Substitutions in a minibinder against a Trm112p-like protein

The target is a Trm112p-like protein from an unclassified Phytomonas, possibly just one domain of it.

Target sequence: MRLLTHNFIACLRCEAFPLEINASEVKIIPLEFDTEFTRCMLARIEWSYFLKAYQALQAKHDIVHSGNECGSFSFPESLEAADLSDDSELLHALHYAMNMVDVKSGVLRCSACETTYEINDFIPNFVLEGGK

Starting binder sequence: GKSIFELVVEKFDKAIDELVEDEEKKKEYKKKLKEYAKKVKKSVKSPKRAIERLYDLLIAMMFFFGEEESDKREIRILIMKEINKIYIALKEQ

No experiment stands behind these structures or outcomes; all are computed predictions.

Carrying Lys48 to Asn and Lys72 to Gln, the binder is predicted to attach far less firmly than the incumbent, the best design so far. Originally, Lys48 in the binder's helix 3 forms a salt bridge with target Asp121, while Lys72, in a loop, pairs with target Glu46 and hydrogen bonds to the backbone of Arg44. Neutral amides cannot form salt bridges, but the mutant has no reliable modelled placement, and neither substitution can be singled out. Both are dropped.

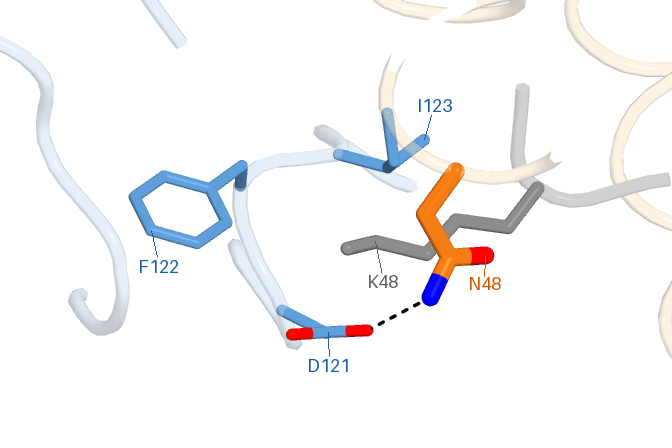
Lys48 to Asn beside target Asp121, Phe122 and Ile123, with the old side chain gray, the new one orange and the target's residues blue. Only one of the repeated predictions is pictured each time, with dashes for its possible hydrogen bonds; the text follows the consensus of the predictions, so the two can differ.

Benchmarked against the incumbent, the Glu52 to Pro mutant ranks far lower for predicted binding. Glu52 lies in helix 3, against target Ile123, and with proline there the complex becomes uncertain. Proline lacks a backbone NH, so it probably disturbs a helix that carries much of the interface.

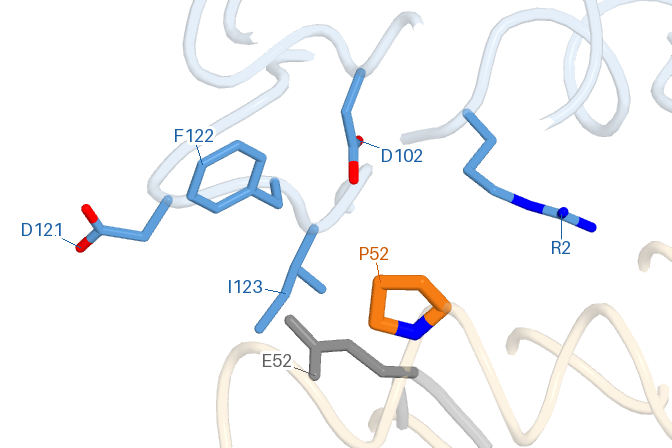
Glu52 to Pro, with target Arg2, Asp102, Asp121, Phe122 and Ile123.

The computed effect of Asn84 to Tyr is strongly unfavorable. Asn84, in helix 4, rests against target Leu12 and hydrogen bonds to the backbone of Val127. The mutant finds no convincing position, perhaps because a large ring cannot fit where a short amide reaches the target's main chain.

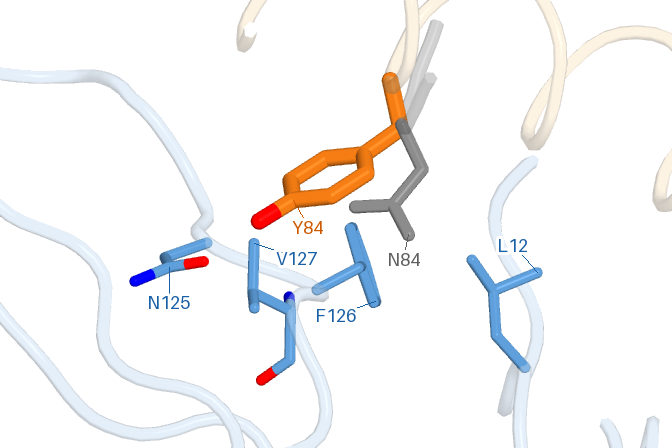
Asn84 to Tyr, overlaid on the earlier pose, with target Leu12, Asn125, Phe126 and Val127.

Next is Phe63 to Gln, which sharply diminishes predicted binding. Phe63, in helix 3, nestles among target Phe37, Cys40 and Met41 and makes a backbone hydrogen bond with Arg44. A flexible polar side chain is probably a poor match for that greasy patch, and the mutant cannot be placed with confidence.

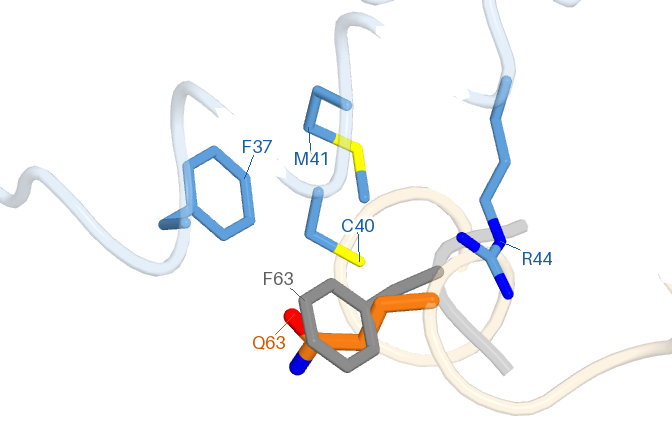
Phe63 to Gln, with target Phe37, Cys40, Met41 and Arg44.

Glu69 to Ala yields a binder expected to grip less firmly. This loop glutamate sits near target Glu46, so removing its charge might seem helpful, yet the mutant's placement becomes uncertain. The contacts do not explain the loss, and the starting design remains the incumbent.

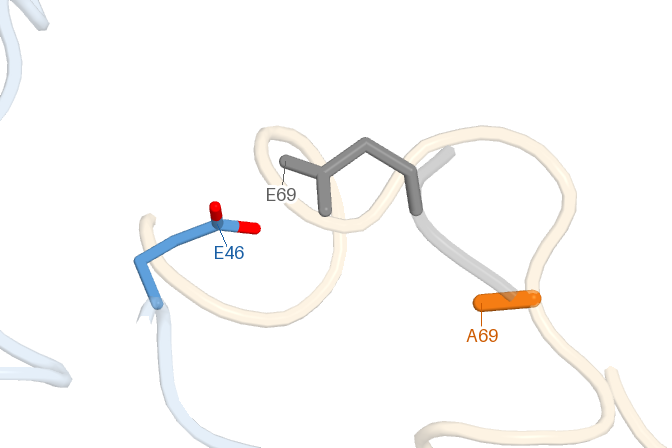
Glu69 to Ala, overlaid on the earlier pose, with target Glu46.

With Ile59 to Val and Lys72 to Leu, predicted affinity improves greatly. In helix 3, the smaller valine keeps isoleucine's contacts with target Leu4, Thr5 and Phe8 but loses Phe37. Leu72 gives up the lysine's links to target Arg44 and Glu46 and makes no lasting contact. Elsewhere, binder Lys81 reaches target Leu12, Asn84 bonds to the backbone of target Phe126, and Glu69 no longer crowds target Glu46, although binder Glu52 now approaches the like-charged target Asp102. The binder may be seating differently, but the credit cannot be divided. Both substitutions enter the new incumbent.

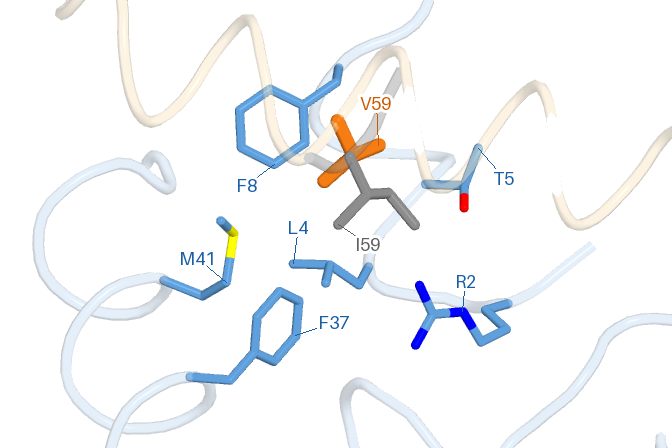
Ile59 to Val, with target Arg2, Leu4, Thr5, Phe8, Phe37 and Met41.

Carrying Arg49 to Tyr and Gly66 to Tyr, the binder is predicted to attach far less firmly. Arg49, in helix 3, only grazes target Ile29 and Phe122, and its replacement holds no consistent contact. Tyr66 leans on target Arg44, which the loop glycine merely brushed. That added packing does not account for the result; losing a flexible glycine or a positive charge might. The pair is dropped.

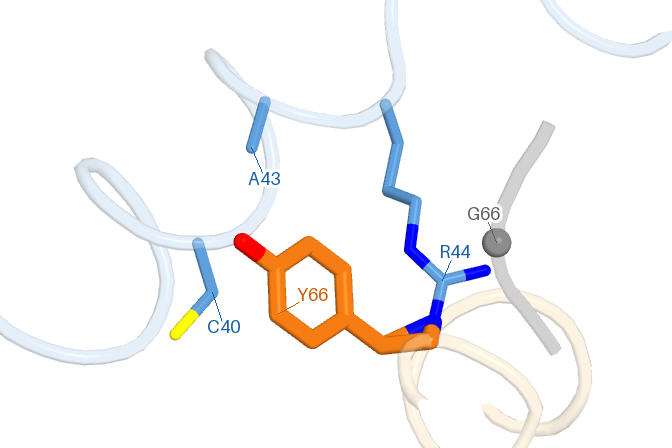
Gly66 to Tyr, with target Cys40, Ala43 and Arg44.

Against the incumbent, the mutant with Ile51 to Leu and Glu52 to Asp ranks far lower for predicted binding. Both sit in helix 3. Leu51 meets target Ile123 just as isoleucine does, while Asp52, still negative, trades proximity to target Asp102 for faint contact with Phe122 and Ile123. Binder Asn84 loses its bond to target Phe126. Conservative as they look, the two together may shift the binder's seating.

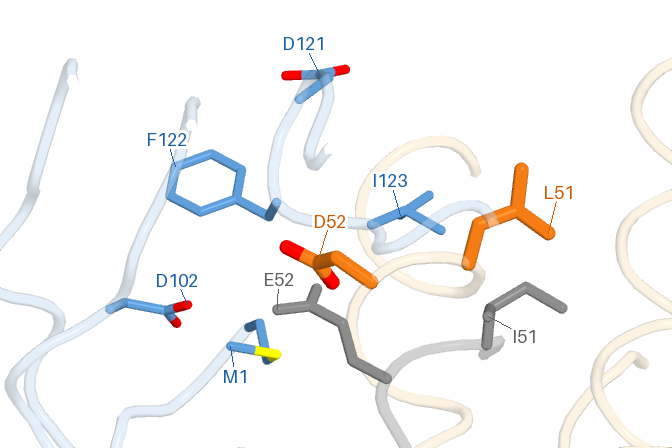
Ile51 to Leu and Glu52 to Asp, with target Met1, Asp102, Asp121, Phe122 and Ile123.

The computed effect of Arg76 to Glu with Ile77 to Phe is strongly unfavorable. In the incumbent's helix 4, Arg76 hydrogen bonds to the backbone of target Phe8, and Ile77 touches target Leu12 and Glu15. Glutamate cannot donate that bond, and it brings negative charge toward Glu15, while phenylalanine adds bulk. Either could be why no dependable complex emerges.

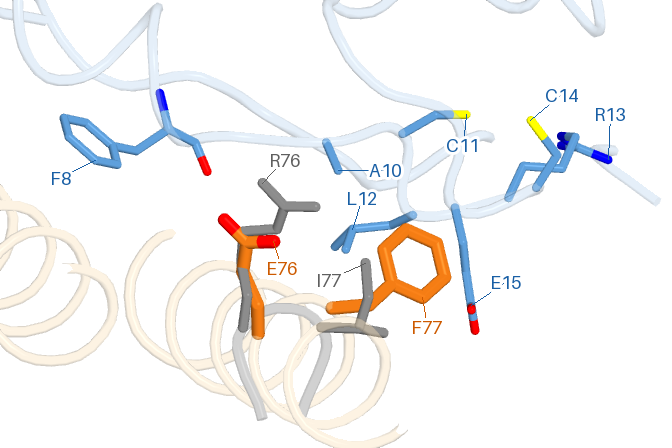
Arg76 to Glu and Ile77 to Phe, overlaid on the earlier pose, with target Phe8 and Ala10 through Glu15.

Val59 to Leu, taken alone, diminishes predicted binding. Leucine keeps the contacts with target Leu4, Thr5 and Phe8 and extends to Arg2, so touching more of the target is no guarantee of improvement. This spot on helix 3 seems to suit a compact side chain, consistent with the earlier move from isoleucine. Valine stays.

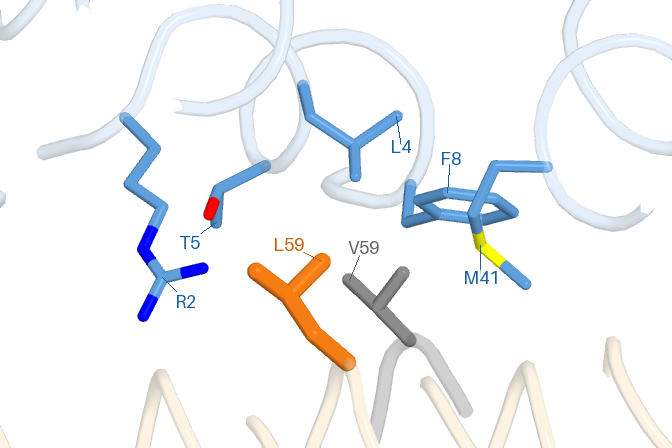
Val59 to Leu, with target Arg2, Leu4, Thr5, Phe8 and Met41.

Lys48 to Gln yields a binder expected to grip about as firmly as the incumbent. In this design Lys48 only skims target Asp121 and Ile123, and glutamine skims Ile123 alone. There appears to be little to lose here, but with no clear gain the lysine stays.

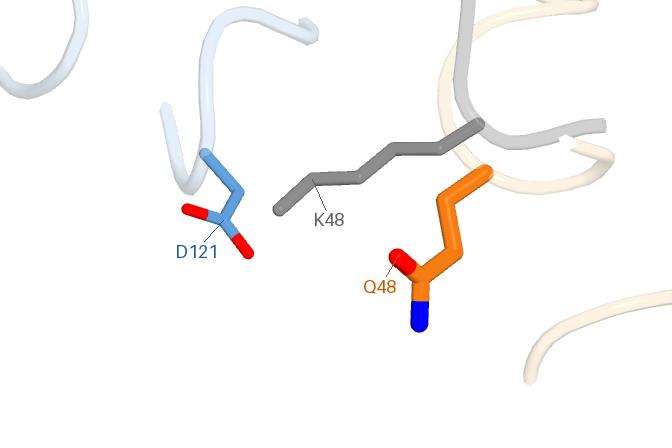
Lys48 to Gln, with target Asp121.

With Tyr55 to Trp and Tyr87 to Arg, predicted affinity falls steeply. Tyr55, in helix 3, fits against target Thr5, Ile9 and Pro124, while Tyr87, in helix 4, covers target Ile123 and Asn125. Tryptophan may be too large for the first site, or arginine too polar for the second. The mutant's placement is too uncertain to tell.

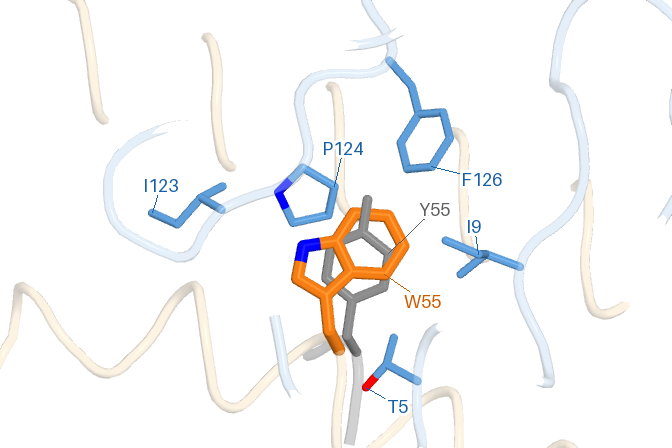
Tyr55 to Trp, with target Thr5, Ile9, Ile123, Pro124 and Phe126.

Carrying Phe63 to Ser and Arg76 to Leu, the binder is predicted to attach far less firmly. Serine removes the ring that lies against target Cys40, Met41 and Arg44, and leucine has no side-chain donor for the backbone of target Phe8. No trustworthy arrangement results. The earlier glutamine mutant suggests that losing Phe63 could be enough, leaving the cost of losing Arg76 unresolved.

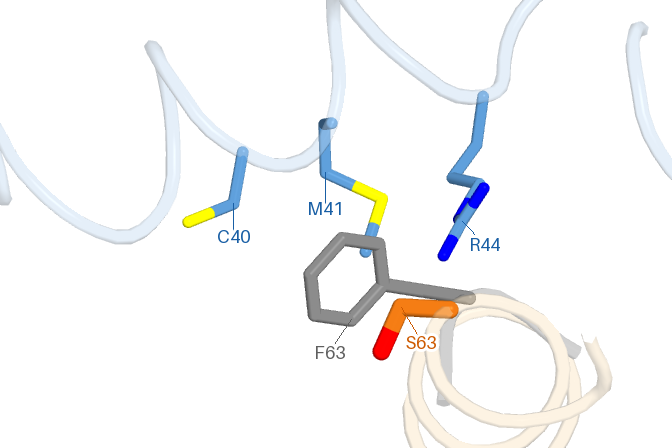
Phe63 to Ser, overlaid on the earlier pose, with target Cys40, Met41 and Arg44.

Benchmarked against the incumbent, the Glu52 to Asn mutant ranks higher for predicted binding. The negative charge near target Asp102 disappears, and the new amide hydrogen bonds to the backbone of target Phe122. Nearby, binder Arg49 gains a salt bridge with target Asp121 and a hydrogen bond to its backbone. Asparagine is about the size of the aspartate tried earlier, but it is neutral and can donate hydrogen bonds, which plausibly suits this acidic neighborhood. This mutant becomes the incumbent.

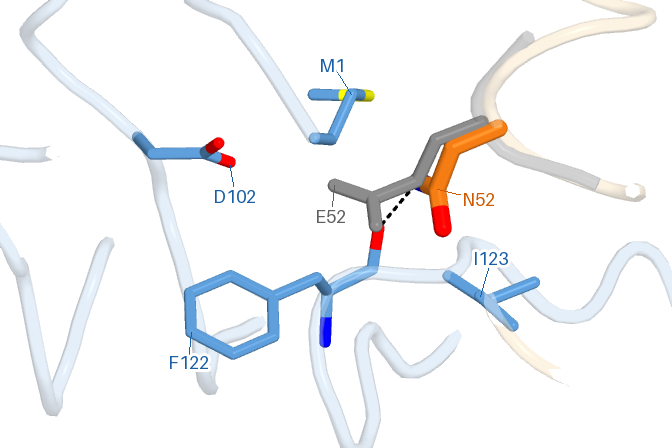
Glu52 to Asn, with target Met1, Asp102, Phe122 and Ile123.

Applied to this new incumbent, Lys48 to Gln has an unfavorable computed effect. Position 48 again makes only glancing contact, whichever residue occupies it. However, neighboring Arg49 loses its salt bridge and hydrogen bond to target Asp121, and a new salt bridge from binder Glu67 to target Arg44 does not compensate. The substitution may have been harmless before because Arg49 had no such bonds to lose. Lys48 is kept.

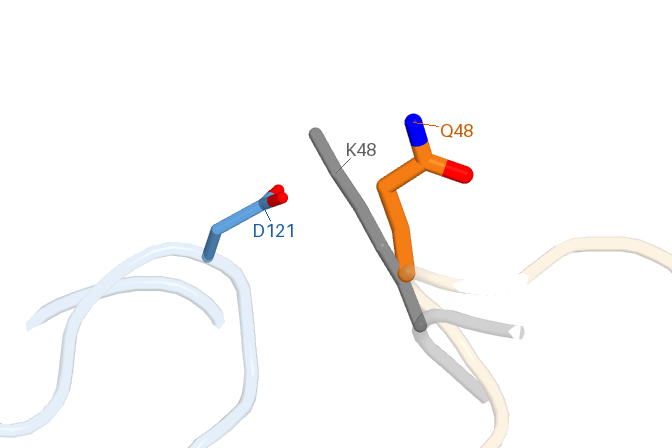
Lys48 to Gln in the Asn52 design, with target Asp121.

Next comes Glu67 to Pro, which leaves predicted binding essentially unaffected. The glutamate has only fleeting contact with target Arg44, whereas proline settles against it, and binder Phe63 regains target Phe37. A loop probably accommodates proline more easily than a helix does, but the extra packing brings no evident benefit and the incumbent stands.

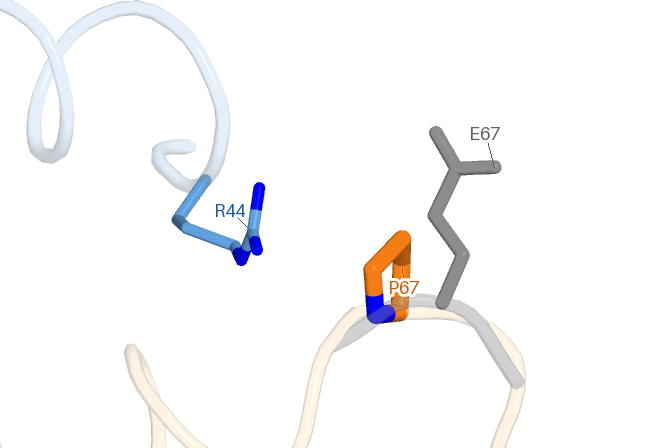
Glu67 to Pro, with target Arg44.

Met62 to Trp yields a binder expected to grip less firmly. Like methionine, tryptophan touches target Phe8 from helix 3, and it adds packing and a backbone hydrogen bond with target Arg44. Meanwhile, binder Phe63 loses its packing against Arg44 and picks up target Glu36 and Phe37, and Arg49 lets go of target Asp121. The large ring seems to win its contacts at the expense of existing ones, and it is not kept.

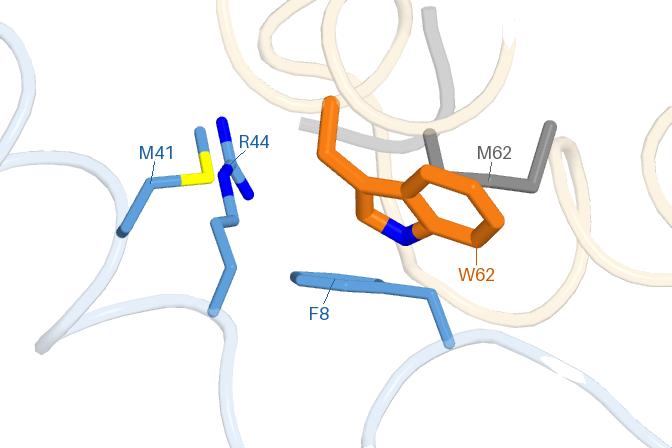
Met62 to Trp, with target Phe8, Met41 and Arg44.

With Asn52 to Gln and Glu67 to Gln, predicted affinity is diminished. Gln52 loses the hydrogen bond to target Phe122, and Gln67 loses the loop residue's light touch on target Arg44. Binder Lys48 now pairs with target Asp121, while Arg49 releases both Asp121 and Phe122. Glutamine's extra methylene may misplace the amide at position 52, though the paired substitution prevents a firm assignment. Neither is retained.

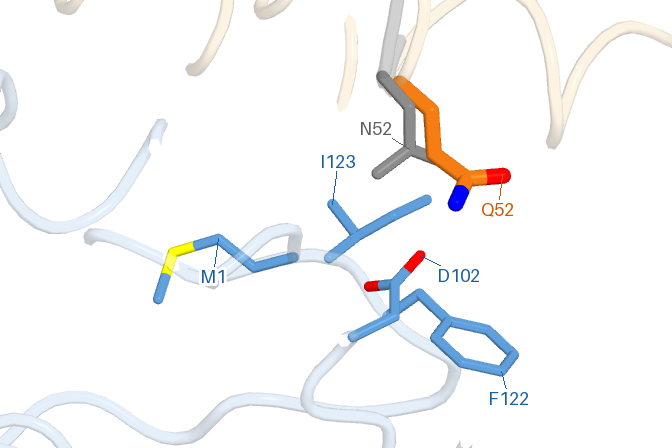
Asn52 to Gln, with target Met1, Asp102, Phe122 and Ile123.

The best design overall therefore carries Glu52 to Asn, Ile59 to Val and Lys72 to Leu. It is predicted to bind far better than the starting design, with a confidently modelled interface.

Final binder sequence: GKSIFELVVEKFDKAIDELVEDEEKKKEYKKKLKEYAKKVKKSVKSPKRAINRLYDLLVAMMFFFGEEESDLREIRILIMKEINKIYIALKEQ

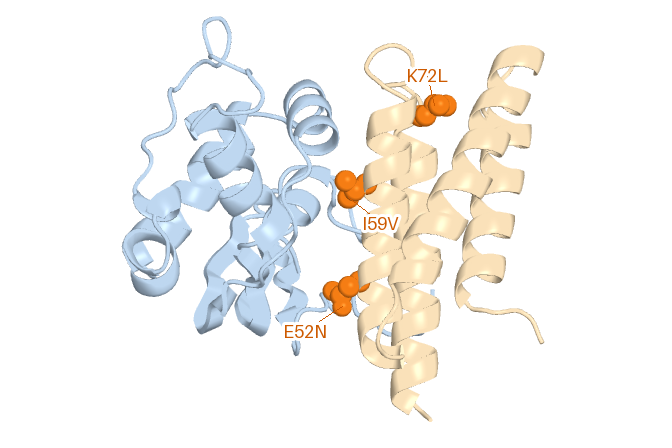
The final complex, with the target pale blue, the binder pale orange and the side chains that differ from the start as orange spheres.

For this target, the predictions favor closely fitted nonpolar side chains along binder helix 3: a compact valine at 59 against target Leu4, Thr5 and Phe8, methionine over tryptophan at 62, and phenylalanine at 63 against target Cys40, Met41 and Arg44. Binder Ile51, Tyr55 and Tyr87 cover the target's loop from Ile123 to Asn125, and Met80 meets target Ile9, Ala10, Leu12 and Phe126, though none of these four was tested alone.

They also favor polar groups that reach the target's exposed backbone: short amides at binder positions 52 and 84 for target Phe122 and Phe126, and Arg76 for target Phe8. Binder Arg49 pairs with target Asp121, apparently helped by Lys48, and the untested Asp56 pairs with target Arg2. The loop is a mixed case, tolerating proline at 67 and doing without the salt bridge at 72, yet preferring glutamate to alanine at 69.

The models argue against proline or negative charge at 52, a polar replacement for Phe63, and extra bulk at 59, 62 or 84. Added contacts alone are a poor guide here, since larger side chains repeatedly touch more of the target without improving predicted binding.